Biochemist: The target is an HU family DNA-binding protein from Sphingomonadales: MNKNDLISAVADASGLSKADATKAVEAVFDSVSAALAKGDEVRLVGFGTFSVAKRKASTGRNPRTGEPMSIKASAQPKFKAGKGLKDAVN

The starting antibody Fv is: VH: EVQLVQSGAEVKKPGSSVKVSCKASGGTSIFYSFSWVRQAPGQGLEWMGGILTYFGTINYAQKFQGRVTITADESTSTAYMELSSLRSEDTAVYYCARRDLTNPAKSKGSWGQGTLVTVSS VL: NFMLTQPHSVSESPGKTVTISCTRSSGSIQDHSVYWYQQRPGSAPTTVIYRDDKRPSGVPDRFSGSIDSSSNSASLTISGLKTEDEADYYCQSREGGKRILVFGGGTKLTVL

Computed backbone of the complex, before any changes:
Amino acid sequence: MNKNDLISAVADASGLSKADATKAVEAVFDSVSAALAKGDEVRLVGFGTFSVAKRKASTGRNPRTGEPMSIKASAQPKFKAGKGLKDAVN
Amino acid sequence: EVQLVQSGAEVKKPGSSVKVSCKASGGTSIFYSFSWVRQAPGQGLEWMGGILTYFGTINYAQKFQGRVTITADESTSTAYMELSSLRSEDTAVYYCARRDLTNPAKSKGSWGQGTLVTVSS
Amino acid sequence: NFMLTQPHSVSESPGKTVTISCTRSSGSIQDHSVYWYQQRPGSAPTTVIYRDDKRPSGVPDRFSGSIDSSSNSASLTISGLKTEDEADYYCQSREGGKRILVFGGGTKLTVL
């Protein structure tokens, strides 16, 4: 299932036109992305939680030279499935 | 593949009601719709209404609003259509059709065999 | 409310190509998915095209669907016609903003 297939499923289920379903589906993904970019979680009861795992800046070693080097802060988007979604696939 | 089996043919008097069942077997989806479609002798297909499973959303064609009731029993995988205040022009074959909203590629054989309802005095 | 208009009948010879049209009376054909069904005499319908142009498993690739926004119509095209393709064909689409489905009037295909 790709994005167009998902949009078609949403249109069929909701009665929206394809154009309106496209806007709705894109707005969902954009809203989740915007919330995560601000460091917020998106908690969807019965489905799962989108969040950001952050790694602090730190010091490590250059694996080639053994010299100290800085390790940059990073942020990783993640998703944790809730019970409802886990039950749906079993 | 999903198989749909409908209840048997019925002969009804004008003014009565009929309830047709449609039992699904097989299939792997939990997100699907059932539609009820009728076909009078020598005529085309006419959509009566449908139910979206999982959410329980029901819609009826305006022509049948107030006379048709569509229900589903998830525990038995069975959909029902009840048509009340029967008239002779309600004589038709009544079909159920199932549509998987997430994987419709399996849709070729998702129609019931049809149930003949004859309304006569 | 809207209507889907199909030709009452079409005919063509085996091995040839036929196109069955489905014209929407109001609203845009491209805004709501079009489905096509085949019904052989005495049988329940089967789906031959879903969501405008896609084939269910088991439907030969000689069946194809298309949308023409300029004429506000959908088309079912059957190439390499076989005698077993002789059937009634129905298009279906959805009313805008609602989950209300409407069938076309049907087209009898004769293969001569």
């Amino acid at each position: 299932m790709n994005k167009n297939d998902l949009i078609s499923a949403v249109a069929d289920a909701s009665g929206l036109s394809k154009a309106d379903a496209t806007k709705a589906v894109e707005a969902v993904f954009d809203s989740v992305s915007a919330a995560l970019a601000k460091g917020d979680e998106v908690r969807l009861v019965g489905f799962g939680t989108f969040s950001v795992a952050k790694r602090k800046a730190s010091t490590g070693r250059n694996p080639r030279t053994g010299e100290p080097m800085s390790i940059k802060a990073s942020a990783q988007p993640k998703f944790k499935a809730g019970k409802g979604l886990k039950d749906a696939v079993n | 593949e999903v198989q749909l089996v409908q209840s048997g043919a019925e002969v009804k008097k004008p003014g009565s009601s009929v309830k047709v069942s449609c039992k699904a077997s097989g299939g792997t989806s939990i997100f699907y719709s059932f539609s009820w479609v009728r076909q009078a002798p020598g005529q085309g297909l006419e959509w009566m209404g449908g139910i979206l499973t999982y959410f329980g959303t029901i819609n009826y064609a305006q022509k049948f609003q107030g006379r048709v009731t569509i229900t589903a029993d998830e525990s038995t995988s069975t959909a029902y259509m009840e048509l009340s205040s029967l008239r002779s022009e309600d004589t038709a074959v009544y079909y159920c059709a199932r549509r998987d909203l997430t994987n419709p590629a399996k849709s070729k054989g998702s129609w019931g065999q049809g149930t003949l309802v004859t309304v006569s005095s | 409310n809207f209507m889907l208009t199909q030709p009452h009948s079409v005919s063509e010879s085996p091995g040839k190509t036929v196109t069955i049209s489905c014209t929407r009376s109001s609203g845009s054909i491209q805004d709501h998915s079009v489905y096509w069904y085949q019904q052989r005499p005495g049988s329940a319908p089967t789906t031959v095209i879903y969501r405008d142009d896609k084939r269910p498993s088991g439907v030969p690739d000689r069946f194809s669907g298309s949308i023409d926004s300029s004429s506000n119509s959908a088309s079912l095209t059957i190439s390499g016609l076989k005698t077993e393709d002789e059937a009634d064909y129905y298009c279906q689409s959805r009313e805008g903003g609602k989950r209300i489905l409407v069938f076309g009037g049907g087209t009898k295909l004769t293969v001569l």

Structural biologist: All structures and effects on binding here are computed, and none is measured.

Biochemist: Numbering sequentially along the heavy (H:) and light (L:) chains, what does L:D31E + L:R94Y + L:R99L do?

Structural biologist: Predicted binding hardly changes, so the start remains our reference, the best design so far. In CDR-L1, L:Glu31 keeps the backbone hydrogen bond with target Lys18 and adds a bond to Ala19. Replacing the CDR-L3 arginines removes hydrogen bonds to the target backbone and a salt bridge with Asp12, though L:Leu99 rests against Ala13 and Ser14. Gains may offset losses.

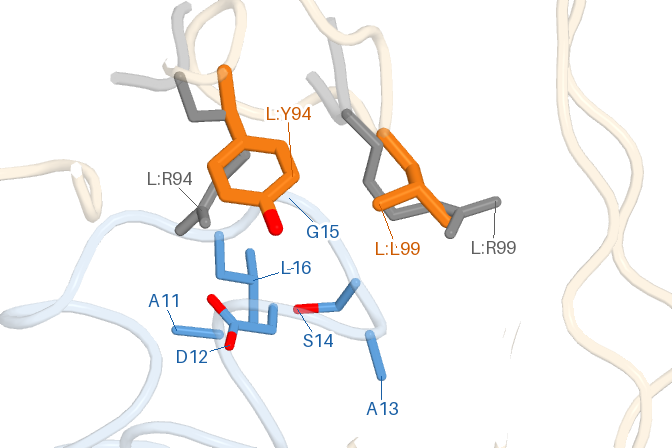
L:R94Y and L:R99L beside target Ala11 to Leu16, with old side chains gray, new ones orange and target residues blue. Throughout, dashed lines are the polar contacts of just the one model drawn; only those that persist from model to model count as bonds in the text.

Biochemist: What about L:K98S in CDR-L3?

Structural biologist: It is predicted to improve binding and becomes the reference. Lysine and serine both only graze target Gly15, so the contacts don't explain the gain.

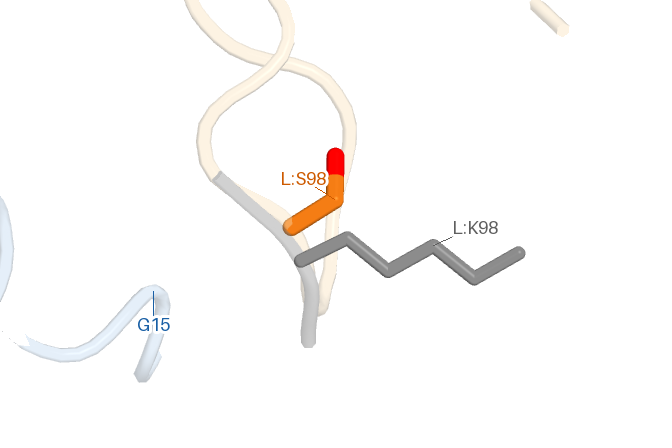
L:K98S near target Gly15.

Biochemist: And H:F31V + H:L101R + L:Y35D?

Structural biologist: The modelled interaction gets much weaker. In the reference, H:Phe31 and H:Leu101 lie against target Ala13, while L:Tyr35 brushes Asp12. The mutant cannot be placed reliably, and no single replacement can be blamed.

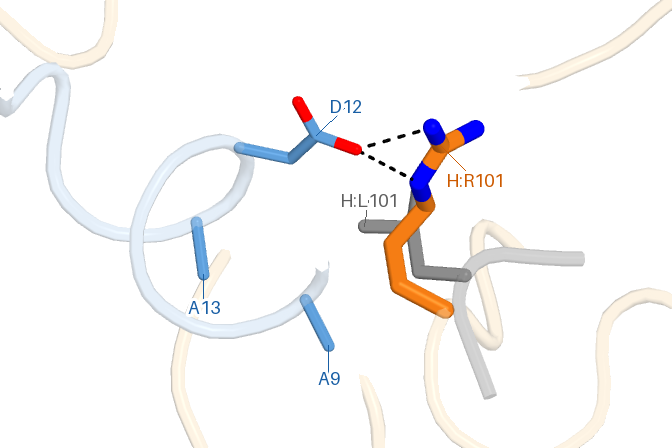
H:L101R with target Ala9, Asp12 and Ala13.

Biochemist: How does H:L52I in CDR-H2 fare?

Structural biologist: It is predicted to bind about equally well, so leucine stays. Both side chains sit against target Ala13, whose methyl group seems to accept either hydrophobic shape.

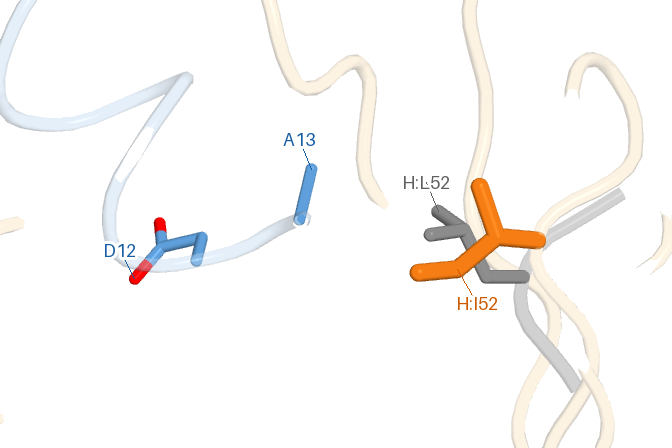
H:L52I with target Asp12 and Ala13.

Biochemist: What happens with L:Y35R in CDR-L1?

Structural biologist: This mutant is predicted to bind worse. Tyrosine lightly touches target Asp12, so arginine might seem a natural partner, but no dependable binding arrangement emerges to support a salt bridge.

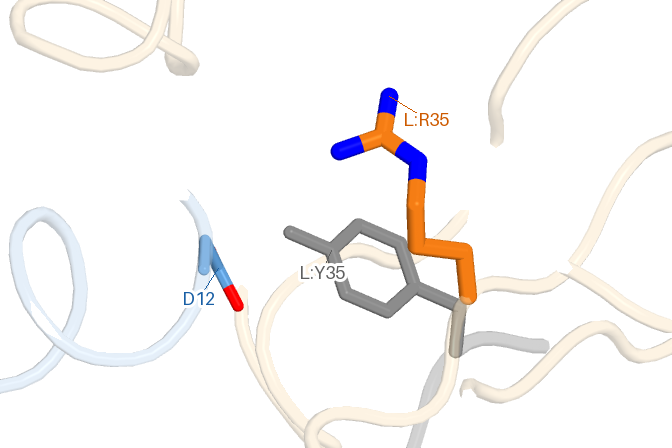
L:Y35R near target Asp12.

Biochemist: And H:L52N + L:Y35W + L:G97L?

Structural biologist: Together they are predicted to impair binding severely. Beforehand, H:Leu52 meets target Ala13, while L:Tyr35 and L:Gly97 skim Asp12 and Gly15. Lost hydrophobic contact or added bulk could be responsible, but the mutant's placement is too uncertain to tell.

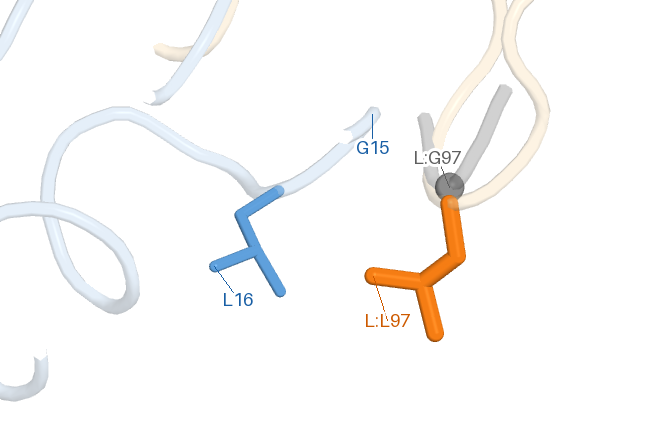
L:G97L with target Gly15 and Leu16.

Biochemist: What does L:R99N do?

Structural biologist: The modelled interaction holds steady, and the reference stands. Arginine contacts target Ala13 and Ser14 and hydrogen-bonds to the Ala13 backbone. Asparagine bonds to the Gly15 backbone instead, and L:Tyr35 gains a hydrogen bond to target Asp12, which may compensate.

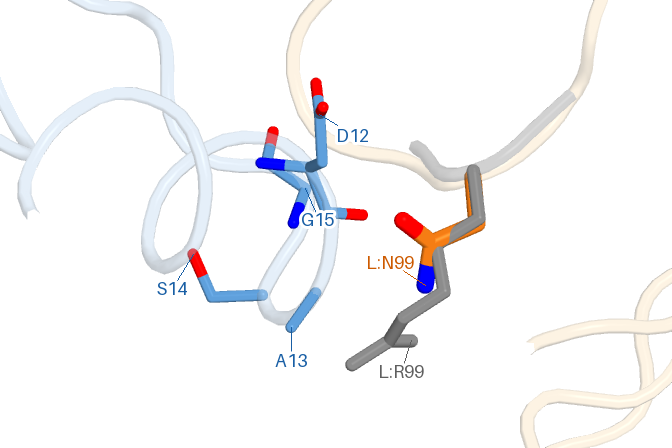
L:R99N beside target Asp12 to Gly15.

Biochemist: How about H:F31Y + H:L52T + L:D52S?

Structural biologist: Predicted binding weakens. Two hydrophobic neighbours of target Ala13 become more polar, and the carboxylate that pairs with target Lys18 disappears. Either change could matter, but the new contacts cannot be established.

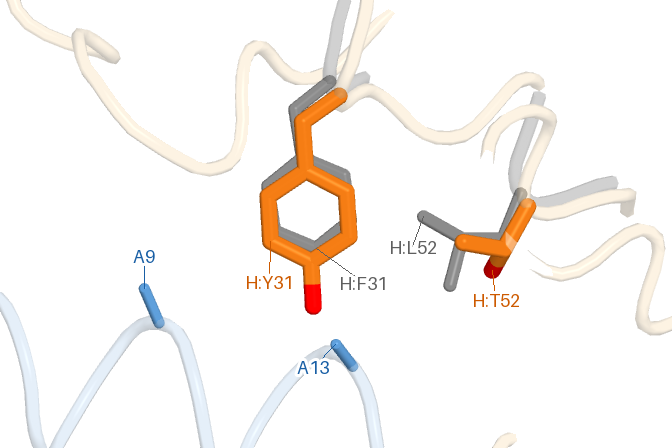
H:F31Y and H:L52T with target Ala9 and Ala13.

Biochemist: And L:S98T?

Structural biologist: It makes little difference to predicted binding, so serine is kept. Threonine adds a methyl group but has the same marginal contact with target Gly15.

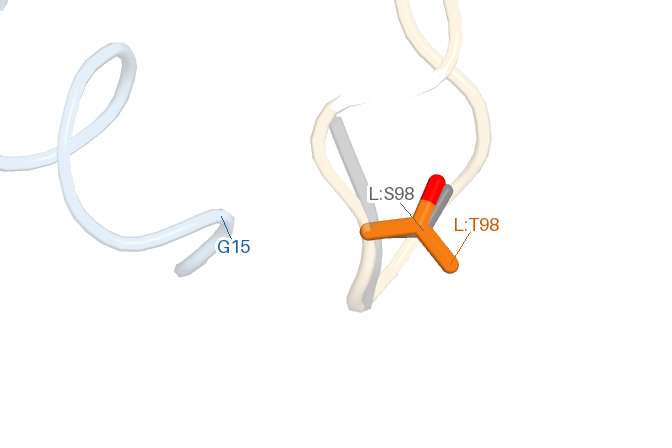
L:S98T near target Gly15.

Biochemist: Next door, what does L:G97P do?

Structural biologist: It is predicted to impair binding. Both residues only graze target Gly15, and L:Arg99 even gains contact there. Proline may restrict the loop's backbone unfavorably, though the contacts give no clear cause.

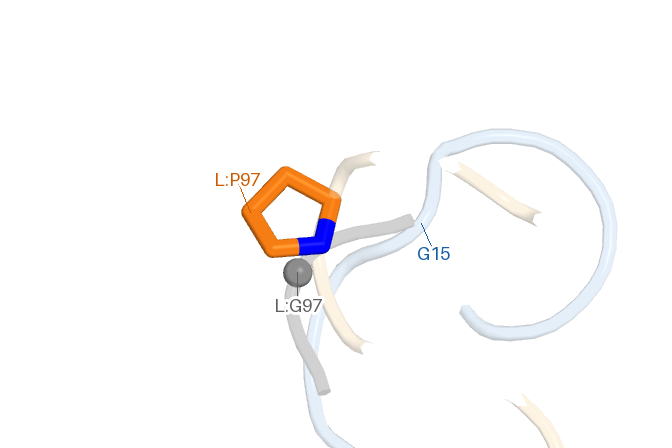
L:G97P near target Gly15.

Biochemist: What about L:Q30Y in CDR-L1?

Structural biologist: Expected binding is much the same, and glutamine stays. Either side chain scarcely reaches target Lys18, which suggests a peripheral position.

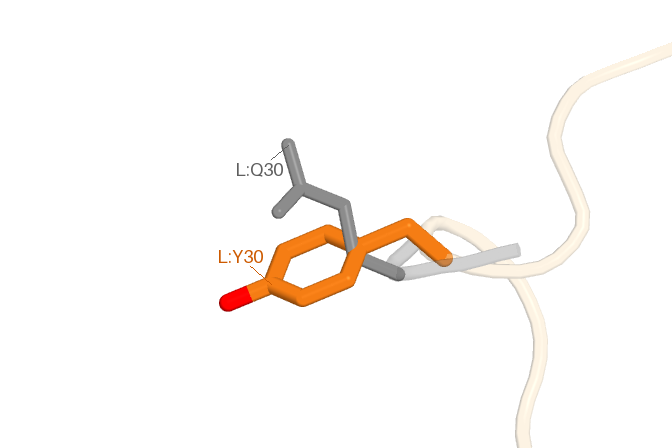
L:Q30Y, with no target residue close enough to draw.

Biochemist: And L:R94G + L:G97P + L:R99H?

Structural biologist: That mutant is predicted to bind far worse, with no trustworthy placement. In the reference, L:Arg94 pairs with target Asp12 and bonds to the backbone of Ala11, Gly15 and Leu16, while L:Arg99 bonds to Ala13. Losing both arginines plausibly adds to the cost that proline carries alone.

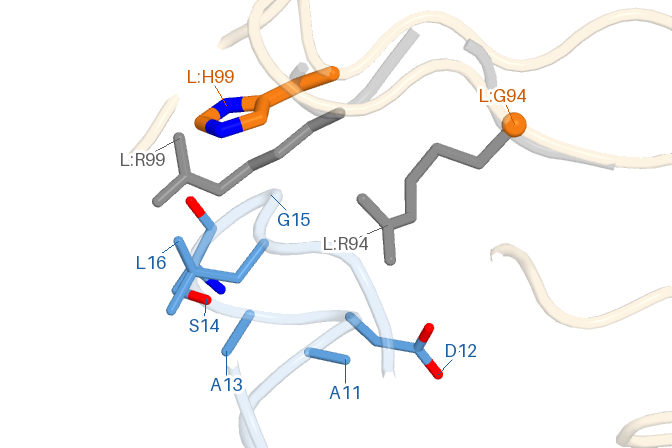
L:R94G and L:R99H laid onto the reference pose, beside target Ala11 to Leu16.

Biochemist: How does L:R51Y in CDR-L2 compare?

Structural biologist: Predicted binding is about level, so arginine remains. Tyrosine keeps the contact with target Ser8 and adds one with Asp5, but loses the Asp12 salt bridge. Meanwhile L:Tyr35 hydrogen-bonds to target Asp12 and L:Lys54 pairs with Asp5, perhaps making up the difference.

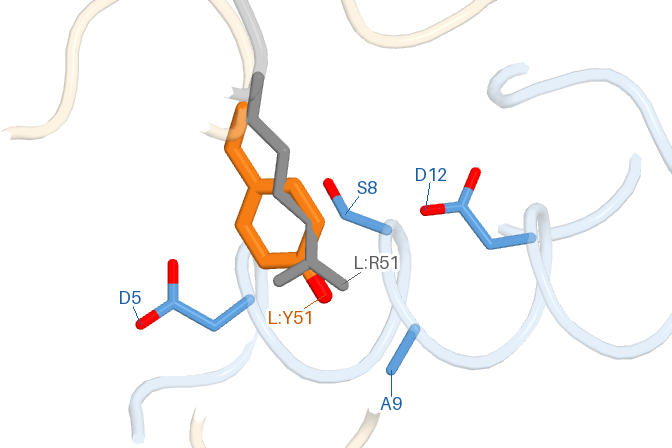
L:R51Y with target Asp5, Ser8, Ala9 and Asp12.

Biochemist: What happens with L:S33D in CDR-L1?

Structural biologist: The modelled interaction gets stronger, making this the reference. Serine only brushes target Asp12 and Lys18, whereas aspartate lies against Lys18, forms a salt bridge with it and hydrogen-bonds to Ser8. These gains apparently outweigh having Asp12's like charge nearby. Elsewhere, H:Leu101 gains contact with target Asp12, and L:Arg99 loses contact with Ser14.

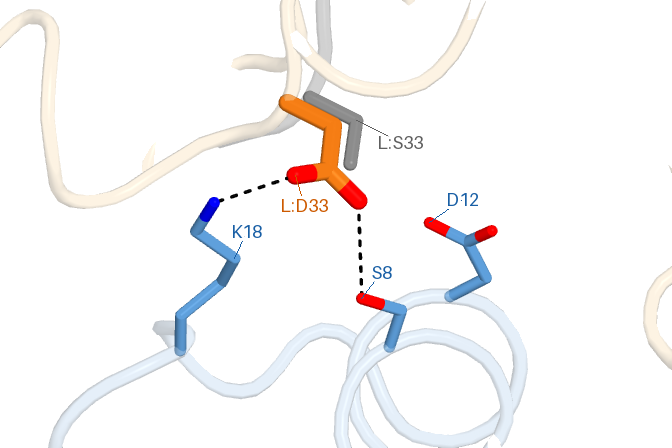
L:S33D with target Ser8, Asp12 and Lys18.

Biochemist: And H:F31L + H:T53P + H:F55Y?

Structural biologist: This mutant is predicted to bind better, and all three replacements are carried forward. In CDR-H1, H:Leu31 gives up phenylalanine's contact with target Ala13. In CDR-H2, position 53 has no persistent target contact and position 55 only skims Ala13, both before and after. The contacts don't account for the gain, and no replacement can be credited alone.

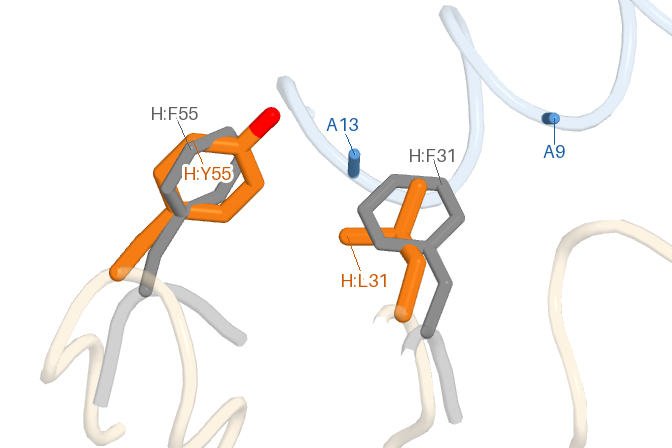
H:F31L and H:F55Y with target Ala9 and Ala13.

Biochemist: What does H:L101R in CDR-H3 do by itself?

Structural biologist: It is predicted to impair binding greatly. Leucine rests against target Asp12 and Ala13. Arginine keeps the Ala13 contact and bonds to the Ala9 backbone, while L:Arg51 switches its salt bridge from target Asp12 to Asp5. A long, charged side chain may fit poorly here and disturb its neighbours.

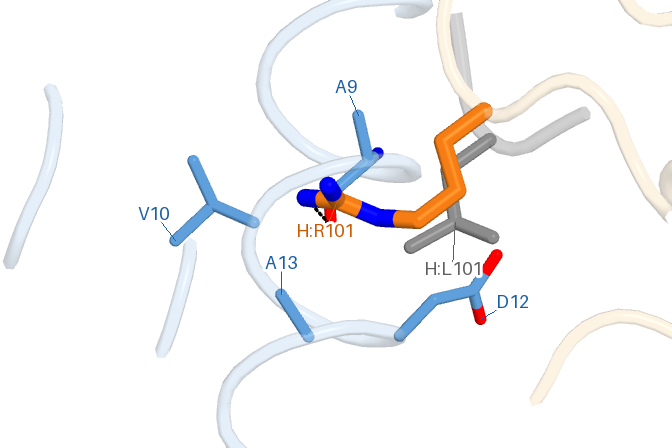
H:L101R with target Ala9, Val10, Asp12 and Ala13.

Biochemist: And H:L101M + L:R51V + L:G97T?

Structural biologist: The modelled interaction becomes far weaker. Methionine preserves leucine's contacts, and threonine, like glycine, grazes target Gly15. Valine loses the salt bridge with target Asp12 and most contact with Ser8. L:Arg99 picks up Asp12, and L:Asp33 no longer sits close to that charge, but this seems insufficient. The three effects cannot be separated.

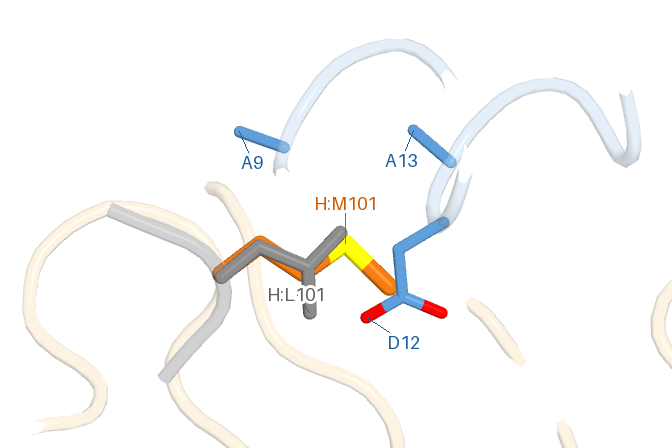
H:L101M with target Ala9, Asp12 and Ala13.

Biochemist: Which design comes out best overall?

Structural biologist: The one carrying H:F31L + H:T53P + H:F55Y + L:S33D + L:K98S. It is predicted to bind far better than the start, with moderate confidence in its interface. Its sequence is: VH: EVQLVQSGAEVKKPGSSVKVSCKASGGTSILYSFSWVRQAPGQGLEWMGGILPYYGTINYAQKFQGRVTITADESTSTAYMELSSLRSEDTAVYYCARRDLTNPAKSKGSWGQGTLVTVSS VL: NFMLTQPHSVSESPGKTVTISCTRSSGSIQDHDVYWYQQRPGSAPTTVIYRDDKRPSGVPDRFSGSIDSSSNSASLTISGLKTEDEADYYCQSREGGSRILVFGGGTKLTVL

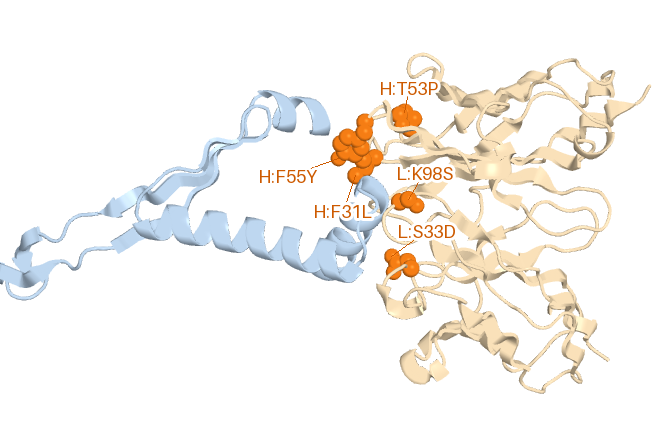
The whole final complex, with the target pale blue, the binder pale orange and side chains that differ from the start as orange spheres.

Biochemist: So what does this target want from a binder?

Structural biologist: The predictions favor hydrophobic side chains around target Ala13, with leucine at H:101 and leucine or isoleucine at H:52. They favor carboxylates at L:33 and L:52 for target Lys18, whose backbone also bonds with L:Asp31. L:Arg51 pairs with Asp12 on the target helix, and L:Arg94 hydrogen-bonds to the backbone around the adjoining Gly15 loop. Neither arginine looks indispensable, since tyrosine is tolerated at each, at L:94 alongside other replacements.

They also favor a small hydroxyl side chain at L:98 and the combination of H:Leu31, H:Pro53 and H:Tyr55. They argue against arginine at H:101 or L:35 and proline at L:97. Every mutant that replaces H:Leu101, L:Tyr35 or L:Gly97 is predicted to bind worse, so those are best kept, although much of that evidence comes from combined replacements.